# Fitting a minibinder to an SCP2 sterol-binding domain

A phenylalanine ring, set among the hydrophobic side chains of a helix, marks the site studied here. The target is an SCP2 sterol-binding domain-containing protein from an Anaerolineales bacterium, and the binder is a helical minibinder of 81 residues.

Target sequence: MAFFRTTKQLYVVVEQLFFRIMEEDARAGEAMASSRMLVHMQTTEPEGLIVINGRVQPVRFLFGVNESSPDLQVTLSGDALHQILLGELGLRQAMSLKQLQVKGPIFKMMLLLPLFQHTQRIYPTILREQGLR

Starting binder sequence: MSKKLRDKMNDFIDFVLEQIYEHPEDFGGVRDVLLAFNDIKYVIMDLALEKDKKEVLEALEKNRKRLIKAYKEAMKELAKQ

Here is the predicted structure of the unmutated complex.
């Protein structure tokens, strides 16, 4: 059984996580906007689209809305995303195992680090608030 | 500096080095190399213990120079083709 049972559940969790990160570390948002990068995170099981728009200040997050041609398209399952956000699956490991597929200039994956730096600490709290842990 | 932090830094740096060697044309110049490096530095410095920060900064500076050198060499090789 996939960890996220519905696309709505996935979107709520990720939105709350990103919002909490931005509140706790303003530098994360500033770094994302400085990157000028737009990222599509395409998920499976459940199917979803998460857009991280660093081409605007402040950075904008969109859920289920397919806008603009991205600099990076990242494809992964909900379970792979869950493991990455827990810090249990590394970025490079996920790519090597083909659990994370990247289309676009791969070095730009490093430009996501400021947004994802604190997920291991914050994500479990978000899960508890949503009744998932 | 702890082994865990050193390994994390090296993993990030090696990732960028691999991209420099395999796809130097994906970078829009030294600026893109430095943009990636600066985000690595941000993460590594945030994790570093205060007592280790001088040592960590020295290691980061060495890696910054290493990345720039690798990129310039890769671009010279690309230009020969």
């Amino acid at each position: 059984m996939a960890f996220f049972r519905t696309t709505k559940q996935l979107y709520v969790v990720v939105e709350q996580l990103f919002f909490r990160i931005m509140e706790e570390d303003a530098r994360a948002g500033e770094a994302m906007a400085s990157s000028r990068m737009l990222v599509h995170m395409q998920t499976t099981e459940p199917e979803g689209l998460i857009v991280i728009n660093g081409r605007v200040q402040p950075v904008r997050f969109l859920f289920g809305v397919n806008e603009s041609s991205p600099d990076l398209q990242v494809t992964l399952s909900g379970d792979a995303l869950h493991q990455i956000l827990l810090g249990e699956l590394g970025l490079r490991q996920a790519m090597s195992l083909k659990q994370l597929q990247v289309k676009g200039p791969i070095f730009k994956m490093m430009l996501l680090l400021p947004l994802f730096q604190h997920t291991q600490r914050i994500y479990p709290t978000i899960l508890r608030e949503q009744g998932l842990r | 500096m702890s082994k865990k932090l050193r390994d994390k830094m090296n993993d990030f740096i090696d990732f960028v080095l691999e991209q420099i060697y395999e796809h130097p044309e994906d970078f829009g110049g030294v600026r893109d190399v430095l943009l990636a490096f600066n985000d690595i530095k941000y993460v590594i410095m945030d994790l570093a213990l205060e007592k280790d920060k001088k040592e960590v900064l020295e290691a980061l500076e060495k890696n910054r120079k290493r990345l720039i050198k690798a990129y310039k060499e890769a671009m010279k090789e690309l230009a020969k083709q």

All structures here are computed, and so is every verdict on whether a change helps, harms or preserves binding; nothing is measured.

The ring is target F107, which forms a nonpolar stretch with I106, M110, L111, L113 and P114. The target's R92, D25, R27 and Q117 add polar groups. The binder meets this surface with its first two helices and the loop between them. Each candidate is made from the baseline, the best design so far, and compared with it.

## F12M and F15V

Could F12M with F15V boost the binder's affinity for the target?

Result: No, predicted binding drops sharply.

Both positions lie on binder helix 1. F12 rests against target M110 and L113, whereas methionine reaches only L113. F15 spans target R92, M95, I106, M109 and M110, of which valine keeps just R92 and M110. Binder D11 also loses its salt bridge to target R92, and binder D26 its contact with F107. Reduced hydrophobic coverage probably explains the drop, though neither change is isolated.

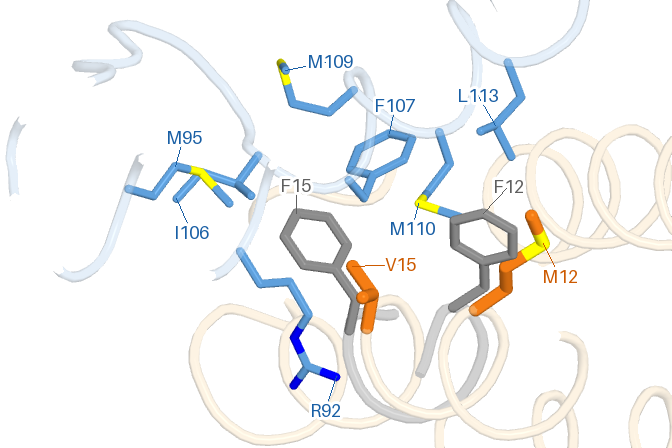
F15V and F12M are shown with old side chains in gray, new ones in orange, and target residues including R92, M95, M110 and L113 in blue. These views use one predicted model apiece and draw its polar contacts as dashes; the text goes by what most predictions agree on, which may be fewer bonds.

## F12Y and D26N

Is it correct to say that the candidate with F12Y and D26N outperforms the baseline?

Result: No, it is predicted to underperform by a wide margin.

Tyrosine keeps the contacts of binder F12 with target M110 and L113, but brings a hydroxyl to a nonpolar patch. In the binder loop, D26 touches target P105 and F107, while the uncharged asparagine touches only P105. The cost could come from burying the hydroxyl, loosening the loop contact, or both.

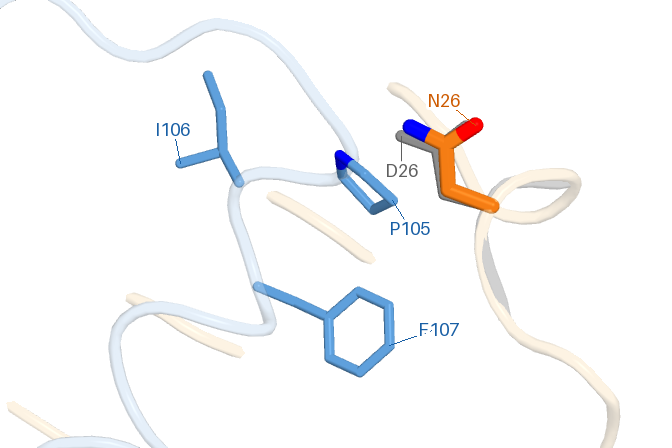
Binder D26N is shown beside target P105, I106 and F107.

## F27E and Y42E

How would F27E and Y42E change the interaction with the target?

Result: They would be expected to weaken it greatly.

In the baseline, loop residue F27 lies against target F107. Y42, on binder helix 2, hydrogen-bonds to target D25 and leans on R27, P114 and Q117. The candidate cannot be placed reliably, so its contacts are unknown. Trading both rings for carboxylates plausibly removes packing surface and puts negative charge near the target's acidic D25.

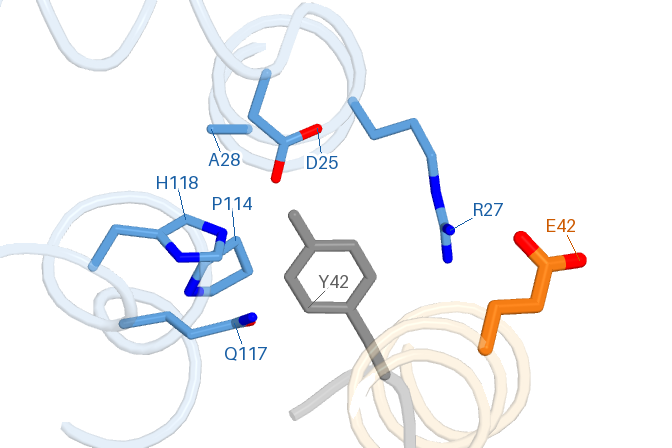
Y42E is overlaid on the baseline pose, with target D25, R27, P114 and Q117.

## F27V

Does binding rise after F27V?

Result: No, it falls steeply in the prediction.

The binder loop gives up its ring-to-ring contact with target F107, and no dependable bound arrangement emerges. Because this change stands alone, it suggests that hydrophobicity is not enough at position 27. Valine is nonpolar, but lacks the reach and flat face of phenylalanine.

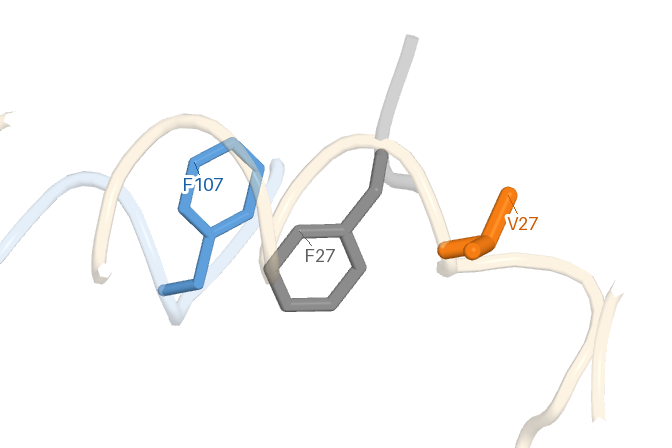
F27V is overlaid on the baseline pose next to target F107.

## F12D and I40R

Could F12D with I40R tighten the binder's hold on the target?

Result: No, the pair is predicted to reduce binding severely.

Binder F12 on helix 1 and I40 on helix 2 converge on target M110, with F12 also meeting L113. How the candidate would sit is uncertain. Charged groups are costly to strip of water, and these target side chains offer no compensating charge, which is a likely reason for the loss.

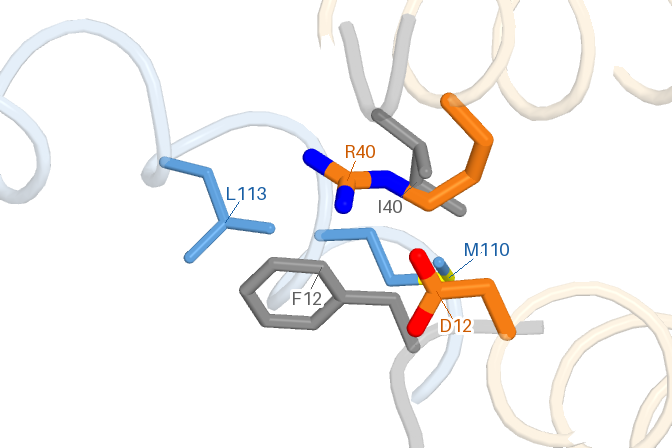
I40R and F12D are shown with target M110 and L113.

## D26E

Is it fair to say that the D26E candidate binds better than the baseline?

Result: No, its computed binding is weaker.

Glutamate keeps the negative charge of this loop residue and adds one methylene group. Contact with target P105 survives, but contact with F107 disappears, as it does in the candidate carrying asparagine. The fit here may depend on aspartate's particular combination of length and charge.

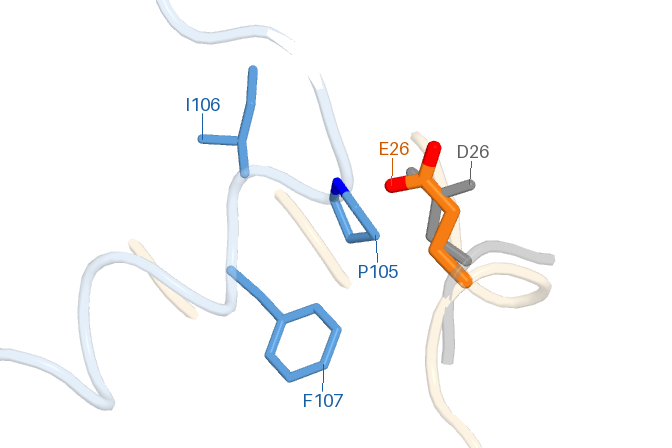
D26E is shown near target P105, I106 and F107.

## E18Y

How would E18Y affect the interaction?

Result: It would weaken it considerably, according to the prediction.

E18, on binder helix 1, forms a salt bridge with target R92. Tyrosine removes the charge and introduces a bulky, rigid ring that may be hard to accommodate. With no trustworthy model of the bound candidate, the contacts cannot settle the cause.

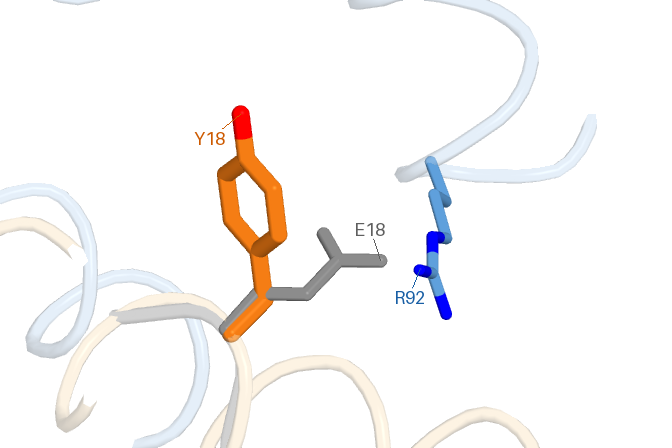
E18Y is superimposed on the baseline pose beside target R92.

## F12M and F27Y

Does binding increase after F12M and F27Y?

Result: No, predicted binding falls a long way.

Binder F12 loses the ring that covers target M110 and L113, while the loop ring facing target F107 gains a hydroxyl. The new contacts are unknown because the candidate's placement is unreliable. Both changes look conservative, so at least one of these positions seems sensitive to small differences in shape or polarity.

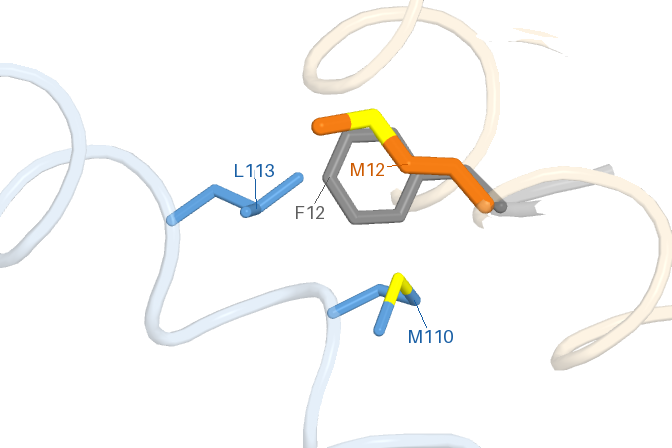
F12M is shown with target M110 and L113.

## F12D

Could F12D alone raise affinity for the target?

Result: No, it is predicted to lower affinity drastically.

A short carboxylate replaces the helix 1 ring that lies on target M110 and L113, and modelling finds no convincing complex. The change is therefore damaging even without I40R, probably because it both removes packing and brings charge to a hydrophobic surface.

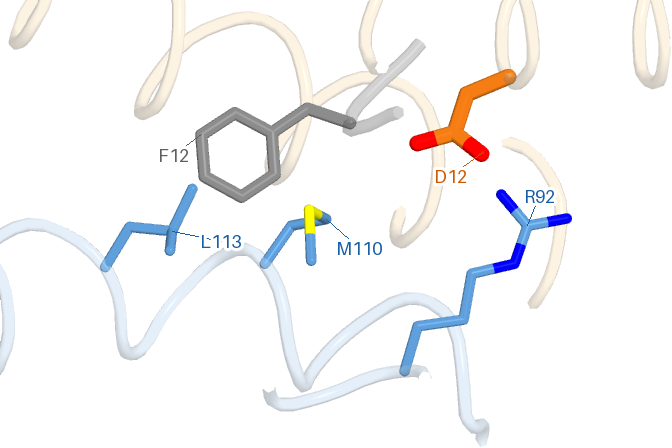
F12D is laid over the baseline pose, with target R92, M110 and L113.

## E18M and Y42W

Is it correct to say that E18M with Y42W outperforms the baseline?

Result: No, predicted performance is about on par, and the baseline is kept.

Binder M18 gives up the salt bridge to target R92 and makes no lasting contact. W42 retains tyrosine's packing against target R27, P114 and Q117, but not its hydrogen bond to D25. Neither polar link appears indispensable, although a gain from one change could mask a loss from the other. This also suggests that the trouble with E18Y goes beyond a missing salt bridge.

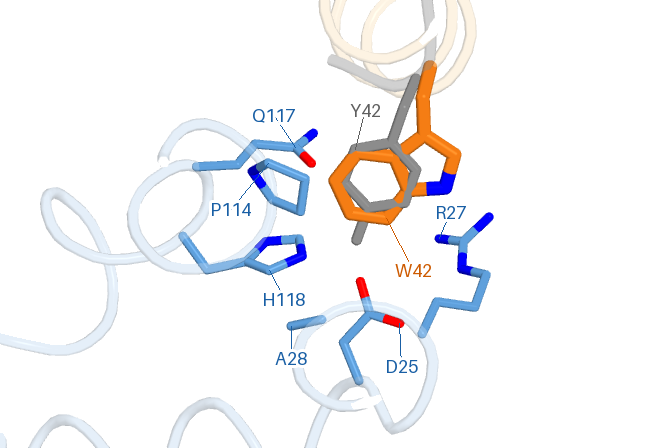
Y42W is shown among target D25, R27, P114 and Q117.

## V16I and D32I

How would V16I and D32I alter the interaction?

Result: They are predicted to weaken it greatly.

V16 on binder helix 1 touches target M110, and D32 on helix 2 touches target F107. Isoleucine might seem to suit both nonpolar partners, yet the candidate has no reliable bound position, so contacts leave the result unexplained. Crowding at position 16 or the loss of a useful polar group at 32 are possibilities.

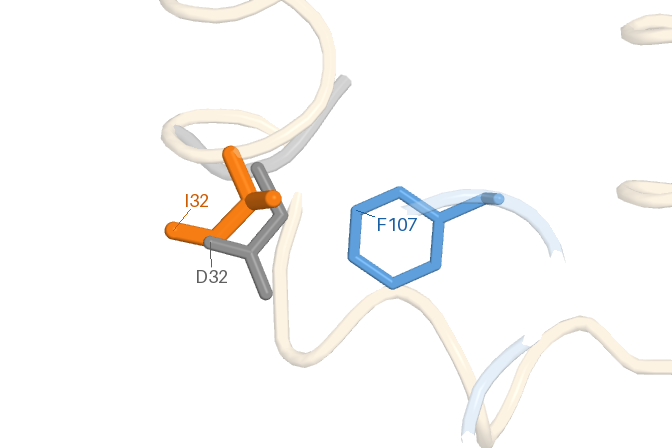
D32I is overlaid on the baseline pose beside target F107.

## A36V and N63H

Does binding rise after A36V and N63H?

Result: Yes, predicted binding rises, and both changes enter the baseline.

A36, on binder helix 2, only grazes target F107, M110 and L111. Valine's extra methyl groups bring it firmly against them, apparently filling spare room. The gain comes despite binder F15 losing contact with target M109, and binder V16 with M110. Position 63, on helix 3, has no persistent target contact before or after. A36V is thus the likelier cause, though it is not tested alone.

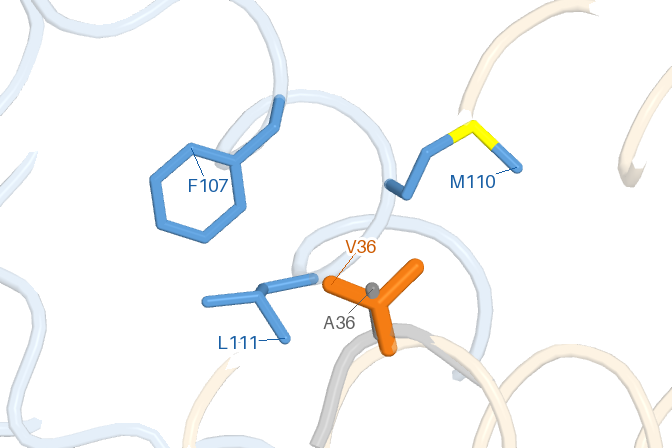
A36V is shown with target F107, M110 and L111.

## F15L and Y42H

Could F15L with Y42H boost affinity?

Result: No, the pair is expected to reduce binding.

Leucine at binder position 15 keeps target R92 and M110 but no longer reaches M95 or I106. In this baseline's model, binder Y42 rests on target R27, which the smaller histidine scarcely brushes. Binder L35 picks up target L111, while D11 loses its salt bridge to R92. Shrinking both side chains seems to sacrifice more than the new contact restores.

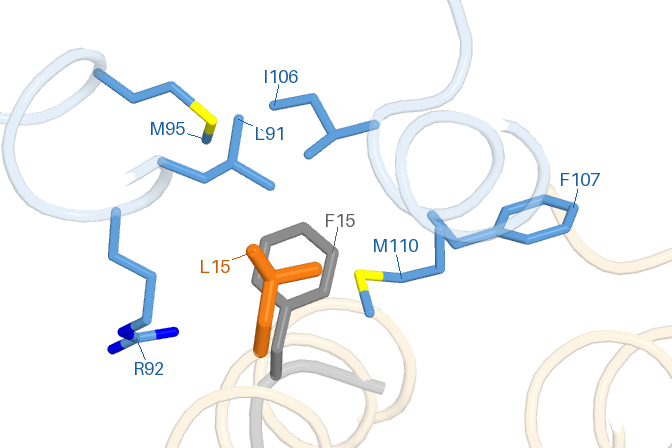
F15L is shown with target residues including R92, M95, I106 and M110.

## Q19K and F27W

Is it accurate to say that Q19K with F27W beats the baseline?

Result: No, it underperforms in predicted binding.

Lysine on binder helix 1 keeps glutamine's contacts with target I106 and F107, and the loop tryptophan still meets F107. However, binder D11 and E18 both lose their salt bridges to target R92. The added charge or larger ring may shift helix 1, but their effects cannot be separated.

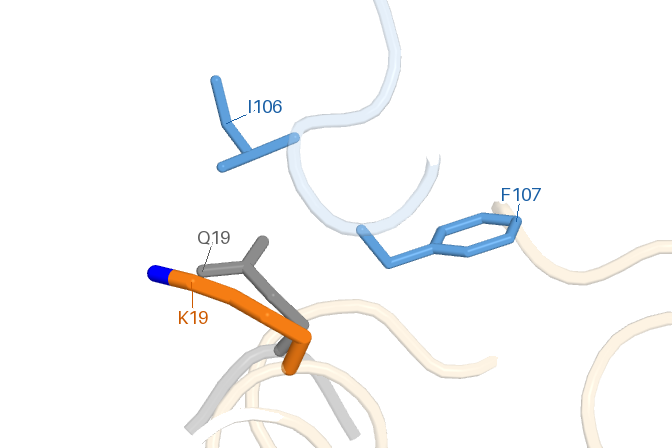
Q19K is shown beside target I106 and F107.

## F12D and F15V

How would F12D together with F15V change the interaction?

Result: It would be much weaker, as modelled.

On binder helix 1, D12 keeps target M110 but loses L113, while V15 keeps R92 and M110 but loses M95 and I106. The salt bridge from binder D11 to target R92 also goes, although binder L35 gains L111. Even with V36 present, helix 2 apparently cannot make up for the missing rings.

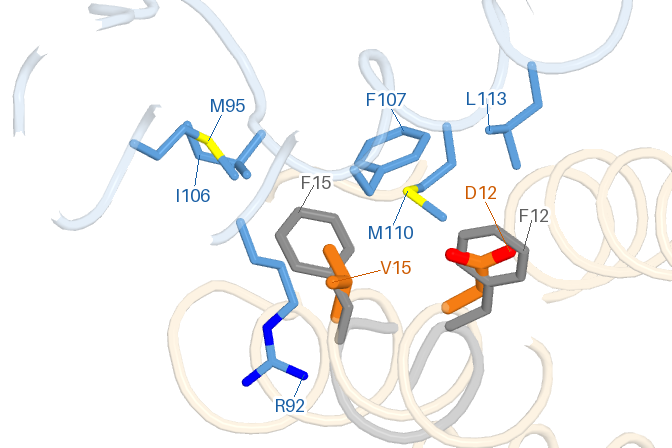
F15V and F12D are shown with target R92, M95, I106, M110 and L113.

## Q19R

Does binding improve after Q19R?

Result: No, computed binding falls.

Arginine touches target I106 and F107 just as glutamine does, so the contacts alone do not explain the decline. Together with the lysine candidate, it suggests that a long, positively charged side chain at this helix 1 position suits these nonpolar neighbors less well than a neutral amide.

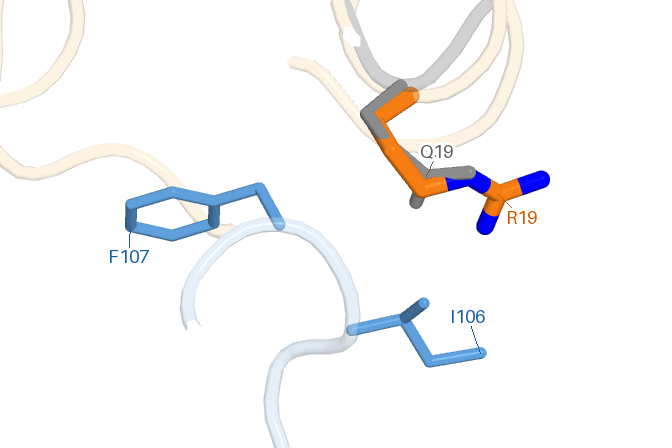
Q19R is shown next to target I106 and F107.

## D39A

Could D39A boost the binder's affinity?

Result: Yes, it is predicted to boost binding, and the change is carried forward.

In the baseline, D39 on binder helix 2 touches only target P114, whereas alanine meets both L111 and P114. Along the same helix, R31 gains a hydrogen bond to the backbone of target S34, L35 meets target S35, and Y42 settles against target D25. Removing a charge beside nonpolar residues may let the helix sit closer, and alanine's preference for helices may also help.

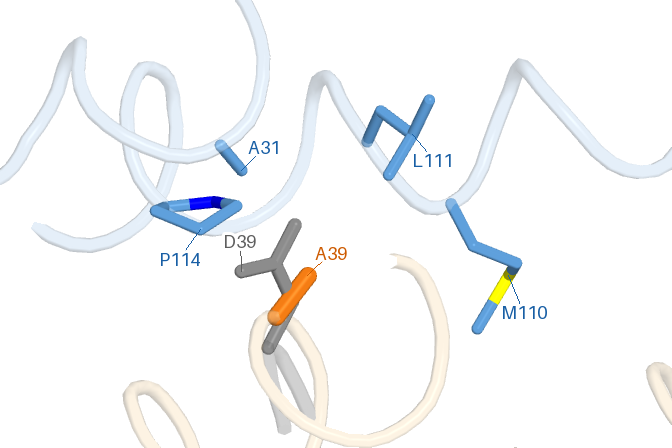
D39A is shown with target A31, M110, L111 and P114.

## The design with A36V, D39A and N63H

The best design overall carries these three changes. Its predicted binding is far better than that of the starting binder, and its interface is modelled with confidence.

Final binder sequence: MSKKLRDKMNDFIDFVLEQIYEHPEDFGGVRDVLLVFNAIKYVIMDLALEKDKKEVLEALEKHRKRLIKAYKEAMKELAKQ

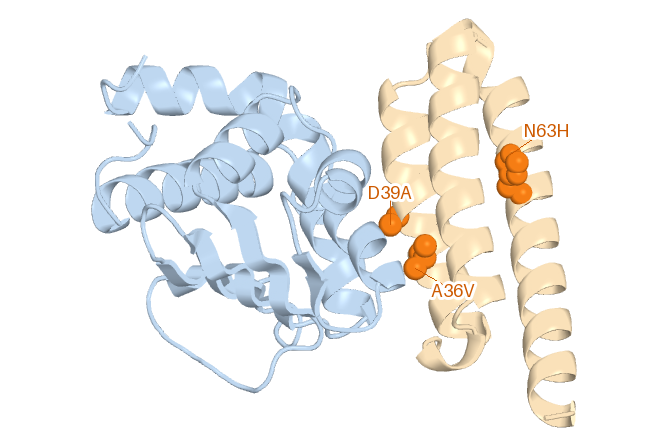
The whole complex shows the target in pale blue and the binder in pale orange, with the A36V, D39A and N63H side chains as orange spheres.

## What this target wants from a binder

The predictions favor phenylalanine at three binder positions: F12 against target M110 and L113, F15 across R92, M95, I106 and M110, and F27 against F107. Every candidate that replaces one fares worse, though only F12D and F27V are tested singly.

Along binder helix 2, they favor compact nonpolar side chains: valine at 36, facing target F107, M110 and L111, and alanine at 39, facing L111 and P114. Binder I40 and V43 continue this hydrophobic face.

Around it, the preferred design keeps neutral Q19 and short, acidic D26. Binder D11 and E18 pair with target R92, Y42 hydrogen-bonds to target D25 and H118, and D46 to target Q117. There is some latitude here, since E18M with Y42W is tolerated.

The predictions argue against shrinking the phenylalanines, placing charge at binder positions 12 or 39, positive charge at 19, or tyrosine at 18. Added hydrophobic bulk is no general remedy, as V16I with D32I shows; it appears most useful where a side chain falls just short of a nonpolar surface.